The target was a nitroreductase family deazaflavin-dependent oxidoreductase from an unclassified Acidobacteriota bacterium.

Target sequence: MFLYLTTTGRRTGLPREIEIWFTERGGHFYVIAEHRDRANWVRNIRANLHVHVRAGDRRFAGTARLVDDEREPDLAEAVKALSDAKYGWSDGLIVEITPENSWPVSPESVTARRVR

Starting nanobody, numbered sequentially along the chain: QVQLVESGGGLVQAGGSLRLSCAASGIIRSLVIRAWYRQDPGKQRALVARILGNGRTEYDDSVKGRFTISRDNAKNTVHLQMNSLKPEDTAVYYCNAQRPSFGGDYWGQGTQVTVSS

This is the structural model for those sequences.
Amino acid sequence: MFLYLTTTGRRTGLPREIEIWFTERGGHFYVIAEHRDRANWVRNIRANLHVHVRAGDRRFAGTARLVDDEREPDLAEAVKALSDAKYGWSDGLIVEITPENSWPVSPESVTARRVR
Amino acid sequence: QVQLVESGGGLVQAGGSLRLSCAASGIIRSLVIRAWYRQDPGKQRALVARILGNGRTEYDDSVKGRFTISRDNAKNTVHLQMNSLKPEDTAVYYCNAQRPSFGGDYWGQGTQVTVSS
């Protein structure tokens, strides 16, 4: 199952959506950037930490932060273990997404878009 | 450009065994070979065996106890050991892989397995 992450293009200001593997822990979502700091969506997050997420029937706005393995080794180990168990892969830069407010995906909200 | 390469198919008599192998050509660190599918003429591909990230395996009921999927993470290869083969196992077998981003599935060209009675 994939998460759909929307970041704001750092040069254009336009929304940029990616499809990516994810894990969940402690009310947070975690995605791992294979190409680390070279990924455009990671660079977009550095410029604007506000993101939008779709995962299954859940849609929400959130904030993203980059996890430094050396400064948070226990968190990094836990997230990598979850990704290894789910997908068999965890080699990348960890990004933590914290929902600001979550609501279920609903047909009645199809015309509403959460934007920050 | 990455290709999945299946090998180990062929013609075998009923009751025999084959070992299918799948490897990626090229360099993608994050590509995970995960499953074997079969395709019969005029039908869509059907799951035969899958291996999850946590090592748990899943099989179509028709092959349980006869087929074993395994993964060598160091070589990024996946195998299907096919024992006690039956004529109804005759099909083209495809390996399947995924990567963390840019979604979708990667497929090989397929390897023919033919089981004669």
């Amino acid at each position: 199952m994939f998460l759909y992450l929307t970041t704001t293009g750092r040069r254009t200001g336009l929304p940029r959506e990616i499809e990516i593997w994810f894990t969940e822990r402690g009310g947070h979502f975690y995605v791992i950037a294979e190409h680390r700091d070279r990924a455009n969506w990671v660079r977009n997050i550095r410029a604007n930490l506000h993101v939008h997420v779709r995962a299954g029937d859940r849609r929400f706005a959130g904030t993203a932060r980059l996890v430094d393995d050396e400064r948070e080794p226990d968190l990094a180990e836990a997230v990598k273990a979850l990704s290894d168990a789910k997908y068999g892969w965890s080699d990348g830069l960890i990004v933590e997404i914290t929902p600001e407010n979550s609501w279920p995906v609903s047909p009645e909200s199809v015309t509403a878009r959460r934007v920050r | 450009q990455v290709q999945l390469v299946e090998s180990g198919g062929g013609l075998v008599q009923a009751g025999g065994s084959l070992r299918l192998s799948c490897a990626a050509s090229g360099i993608i660190r994050s590509l995970v070979i995960r499953a074997w599918y079969r395709q019969d003429p005029g039908k869509q591909r059907a799951l035969v065996a899958r291996i999850l990230g946590n090592g748990r395996t899943e099989y179509d009921d028709s092959v349980k106890g006869r087929f074993t999927i395994s993964r060598d993470n160091a070589k990024n290869t996946v195998h299907l050991q096919m024992n006690s083969l039956k004529p109804e196992d005759t099909a083209v077998y495809y390996c399947n892989a995924q990567r963390p981003s840019f979604g979708g599935d990667y497929w090989g060209q397929g390897t023919q397995v033919t089981v004669s009675s």

Nothing was measured, and all structures and effects on binding were computed.

The first step was R29K/P100T/F102H, and its predicted affinity came out behind that of the starting design. In the binder, R29 of CDR1 had grazed target W89. In CDR3, P100 had rested against target W21 and W89 with a backbone hydrogen bond to W21, and F102 had bonded backbone to backbone with target E19. The variant could not be placed reliably, and no one mutation could be blamed.

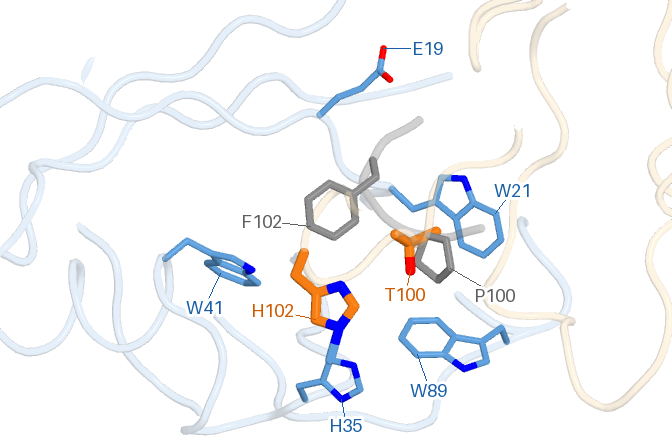
P100T and F102H near target E19, W21 and W89, with old side chains gray, new ones orange and target residues blue. Here and below, any dashes link polar atoms that lie close in one sampled model; the text counts only contacts that most of the models share.

R29S alone presumably made the binder superior to the running best, and it was carried forward. Serine brushed target W89 just as arginine had, while binder G104 in CDR3 gained a backbone hydrogen bond to target E19. The long, charged side chain seemed dispensable, though the contacts did not show how removing it affected CDR3.

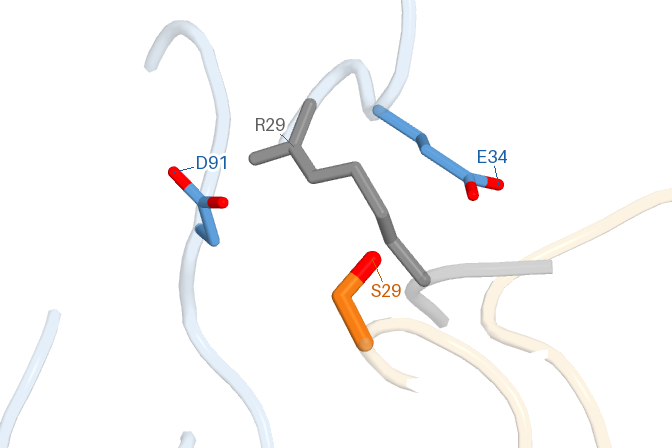
R29S with target E34 and D91.

When V32M/G53H/S101V was introduced, predicted binding declined sharply. Binder V32 in CDR1 had leaned on target W21, G53 in CDR2 had made a backbone hydrogen bond with target A85, and S101 had lain against target I20. No dependable pose emerged. All three mutations added bulk, so crowding at any of them was plausible.

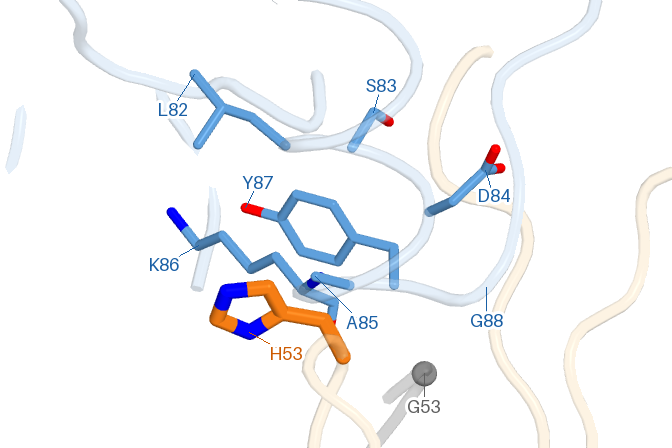
G53H laid onto the earlier pose, near target A85, Y87 and G88.

The computed affinity of the P100I variant, set against the running best, came out far behind. Isoleucine kept the position hydrophobic, yet the model settled on no pose. Proline probably offered more than a nonpolar surface: its ring can stack against tryptophans such as target W21 and W89, and its restricted backbone may have held the loop ready to bond with W21.

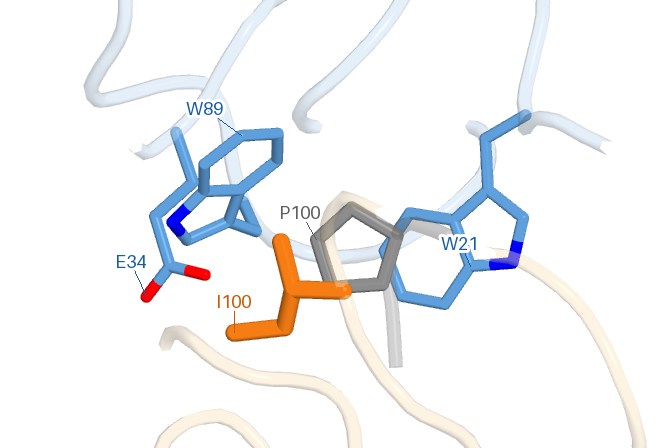
P100I with target W21, E34 and W89.

P100K/S101Y/G104S presumably made the binder far inferior to the running best. It altered three CDR3 residues that had met target W21, W89, I20 and E19, and it left the placement uncertain. Losing the proline might have sufficed, given the previous step, but the other mutations could also have contributed.

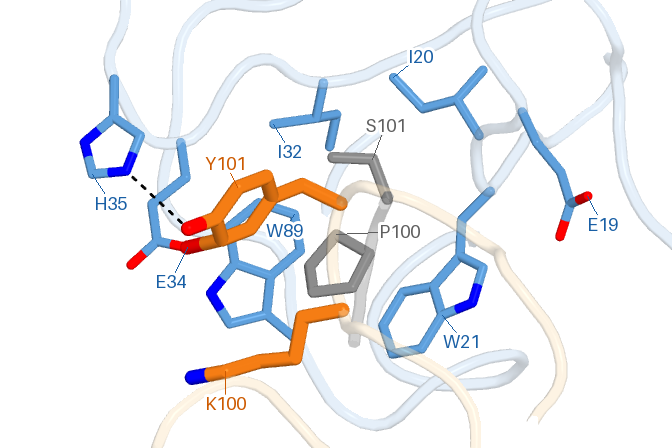
P100K and S101Y near target I20, W21 and W89.

With L52Q in CDR2, modelled binding fell steeply. Binder L52 had only skimmed target A85, so the contacts did little to explain why the variant lacked a credible pose. The leucine may have supported its own loop in a way that a polar amide could not.

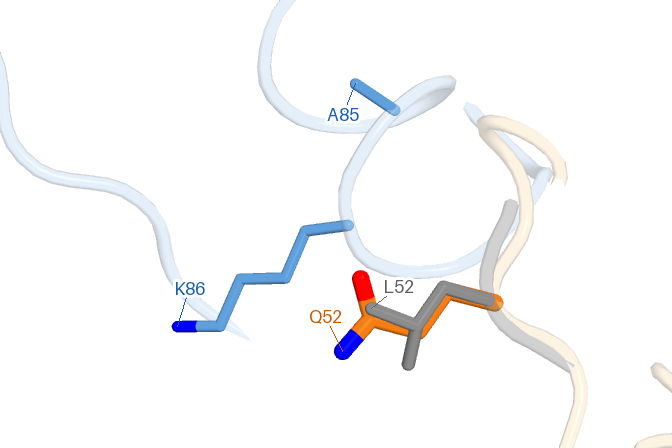
L52Q laid onto the earlier pose, beside target A85 and K86.

The predicted affinity of S30E came out far behind the running best. Binder S30 in CDR1 had hydrogen-bonded to target E34 and sat against W89. The variant had no trustworthy pose, but a longer, negatively charged side chain beside the carboxylate of E34 would likely have been repelled.

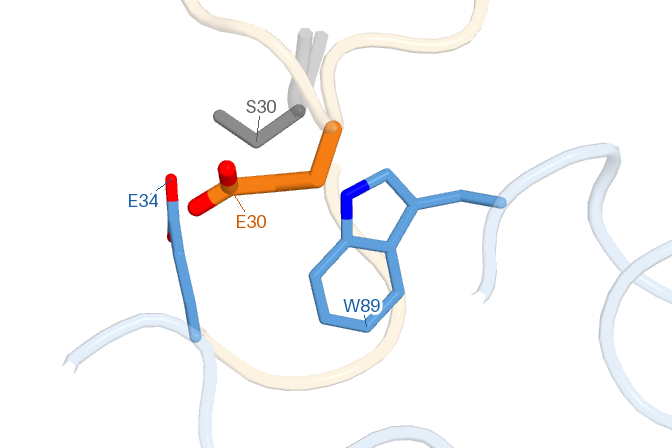
S30E laid onto the earlier pose, beside target E34 and W89.

V32I/Q98E/F102P presumably made the binder far superior, and it became the running best, with R29S retained. Binder I32 reached both target W21 and W89, where valine had met only W21. In CDR3, E98 kept the glutamine's hydrogen bond and packing with target W21 but lost its contact with F2. P102 settled against target I18, whereas the phenylalanine had by then only grazed E19 and R116.

The pose also shifted. Binder I33 gained contact with target W21 and Y87, and binder L52 with Y87. Binder S30 left target W89, and binder G53 and N54 gave up their backbone bonds with target A85, pairing instead with Y87 and G88. Fuller coverage of the aromatic residues and a stiffer CDR3 were plausible reasons for the gain, although no single mutation could be credited.

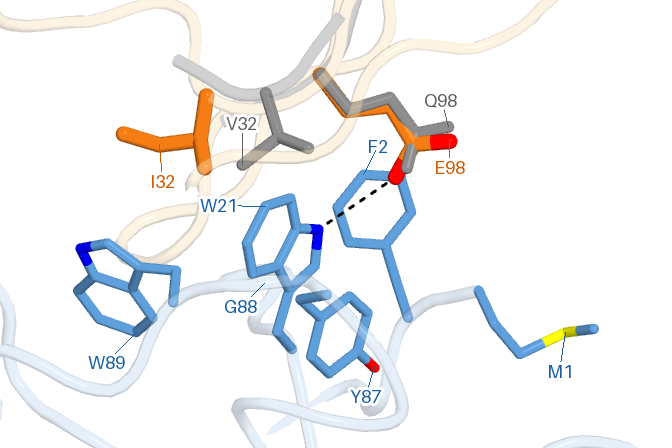
Q98E and V32I near target F2, W21, Y87 and W89.

When R99H/P100M/P102K was introduced into CDR3, computed binding dropped markedly. The binder took a different pose, without the salt bridge from its R99 to target E34 or the contacts of its prolines with target W21, E34, W89 and I18. Binder H99 just reached target R25, M100 bonded to R25 through its backbone and lay against A81 and L82, and K102 found no lasting partner. These contacts apparently made a poor substitute.

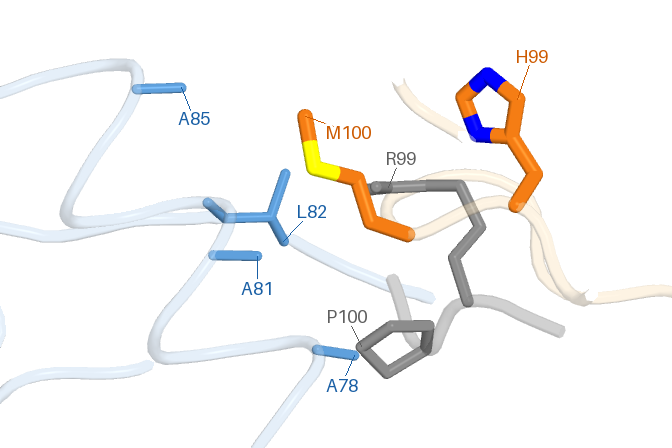
P100M and R99H near target A81 and L82, with the old binder laid onto the new pose.

The expected affinity of R56A came out about even with the running best, and the mutation was not kept. Binder R56 in CDR2 had hydrogen-bonded to the backbone of target A85, while alanine made no consistent contact. That bond seemed to be worth little, perhaps because fixing a flexible arginine in place costs about as much as it returns.

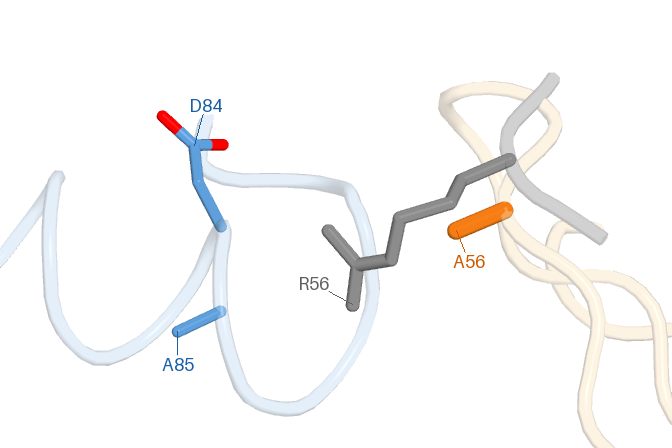
R56A with target D84 and A85.

P102R presumably left the binder far inferior to the running best. Binder P102 had nestled against target I18, and the variant could not be positioned with any certainty. Arginine might have been expected to suit nearby target E19, but a compact, rigid, nonpolar residue appeared to matter more than charge pairing.

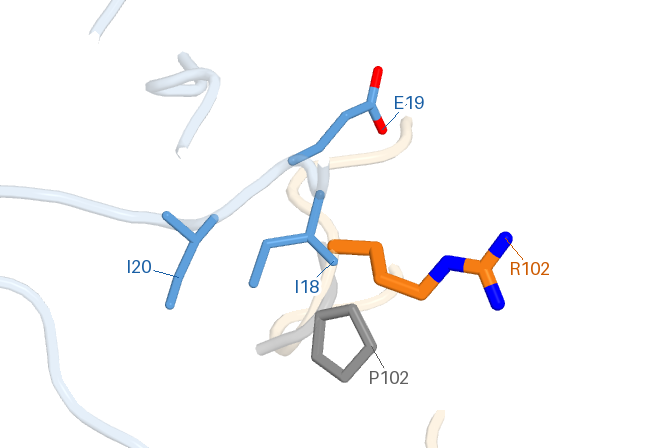
P102R laid onto the earlier pose, near target I18, E19 and I20.

On introducing G53Q, predicted binding declined heavily. Binder G53 had bonded backbone to backbone with target Y87, and no convincing pose remained. That close approach may have left no room for a side chain, or required a backbone shape that favors glycine.

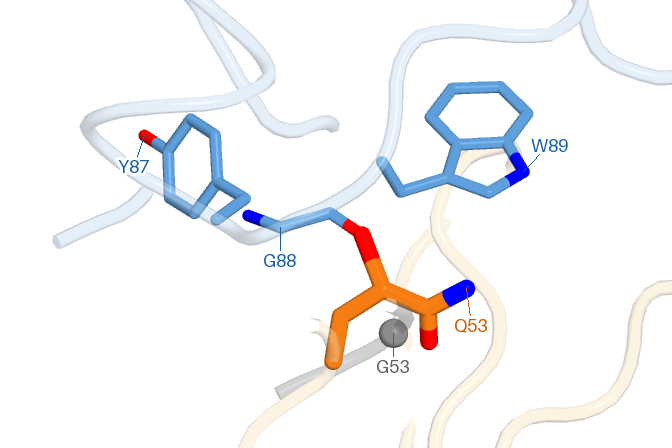
G53Q with target Y87, G88 and W89.

The modelled affinity of G104W came out far behind the running best. Binder G104 had lightly touched target F2 and E19. Tryptophan merely brushed E19, and neighboring binder D105 lost its contact with F2. The large ring seemingly disturbed CDR3 without finding a pocket.

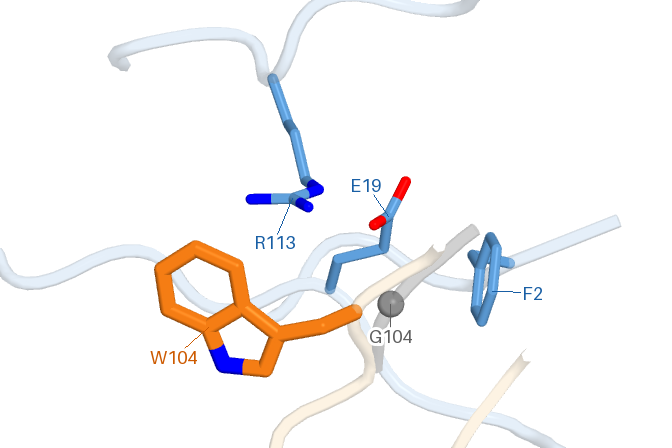
G104W with target F2, E19 and R113.

I33L/G53N/G104Y presumably made the binder much inferior to the running best, and it gave no reliable pose. The mutations reshaped binder I33, which had spanned target W21 and Y87, and replaced the glycines facing target Y87 and E19. Both glycines had already resisted single substitutions, so little could be concluded about the leucine.

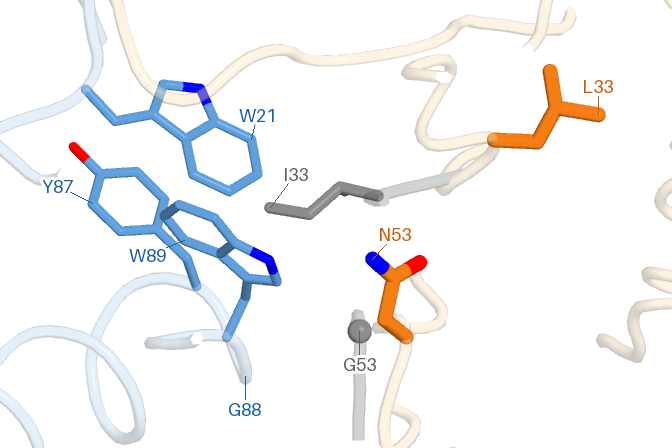
G53N and I33L laid onto the earlier pose, near target W21, Y87 and G88.

When L52I/R99S/G104E was introduced, expected binding fell a long way, and the pose was unresolved. Binder L52 had rested on target Y87. Serine could not reproduce the salt bridge from binder R99 to target E34, and binder E104 would have brought a like charge near target E19. Any of the three might have been responsible.

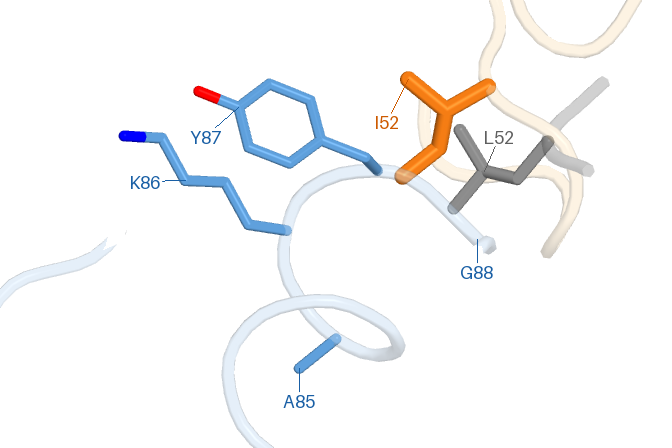
L52I with target A85, K86, Y87 and G88.

The predicted affinity of S30P came out roughly even, and the running best stayed unchanged. Proline gave up the serine's hydrogen bond to target E34 and only skimmed that residue. The bond thus looked optional in this pose, suggesting that the earlier trouble with S30E came from added charge or length.

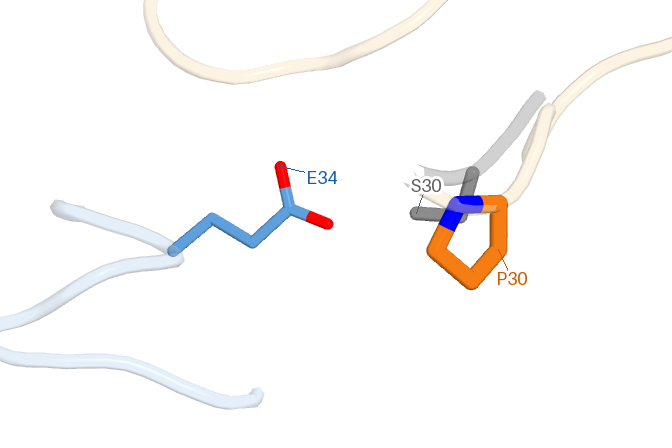
S30P with target E34.

N54L presumably made the binder far inferior to the running best. Binder N54 had lain against target G88 and bonded to its backbone. Leucine met target A85 instead, binder G53 returned to its old bond with A85, and binder I33 and L52 lost their packing on the target's aromatic residues. Asparagine, which readily adopts turn conformations, may have held CDR2 in the more favorable arrangement.

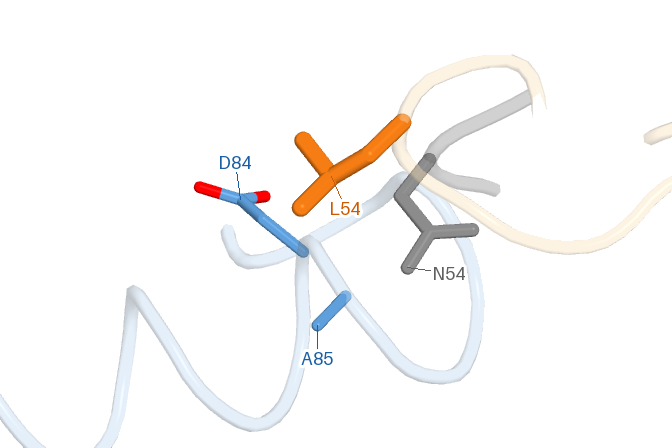
N54L near target D84 and A85, with the old binder laid onto the new pose.

The best design overall carried R29S/V32I/Q98E/F102P. It was predicted to bind far better than the starting nanobody, with moderate confidence in its modelled interface.

Final sequence: QVQLVESGGGLVQAGGSLRLSCAASGIISSLIIRAWYRQDPGKQRALVARILGNGRTEYDDSVKGRFTISRDNAKNTVHLQMNSLKPEDTAVYYCNAERPSPGGDYWGQGTQVTVSS

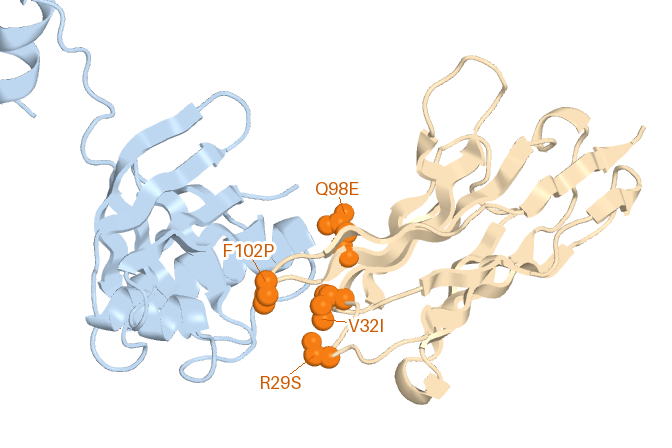
The final complex, with the target pale blue, the binder pale orange and side chains that differ from the start as orange spheres.

The predictions favored a binder that covered target W21, Y87 and W89 with closely fitting nonpolar side chains: I32, I33, L52 and especially P100. They favored a CDR3 that followed the target strand from I18 to I20, with P102 on I18, S101 on I20 and a backbone bond from G103 to E19. Binder E98 hydrogen-bonded to target W21 and binder R99 paired with target E34, though neither was tested alone. In CDR2, they favored G53 and N54 bonding to the backbone of target Y87 and G88. Serine was preferred to arginine at binder position 29, and the hydrogen bonds from binder S30 and R56 each looked expendable. They argued against replacing either CDR3 proline, adding bulk at binder G53 or G104, making L52 polar or N54 hydrophobic, and placing an acidic side chain beside target E34.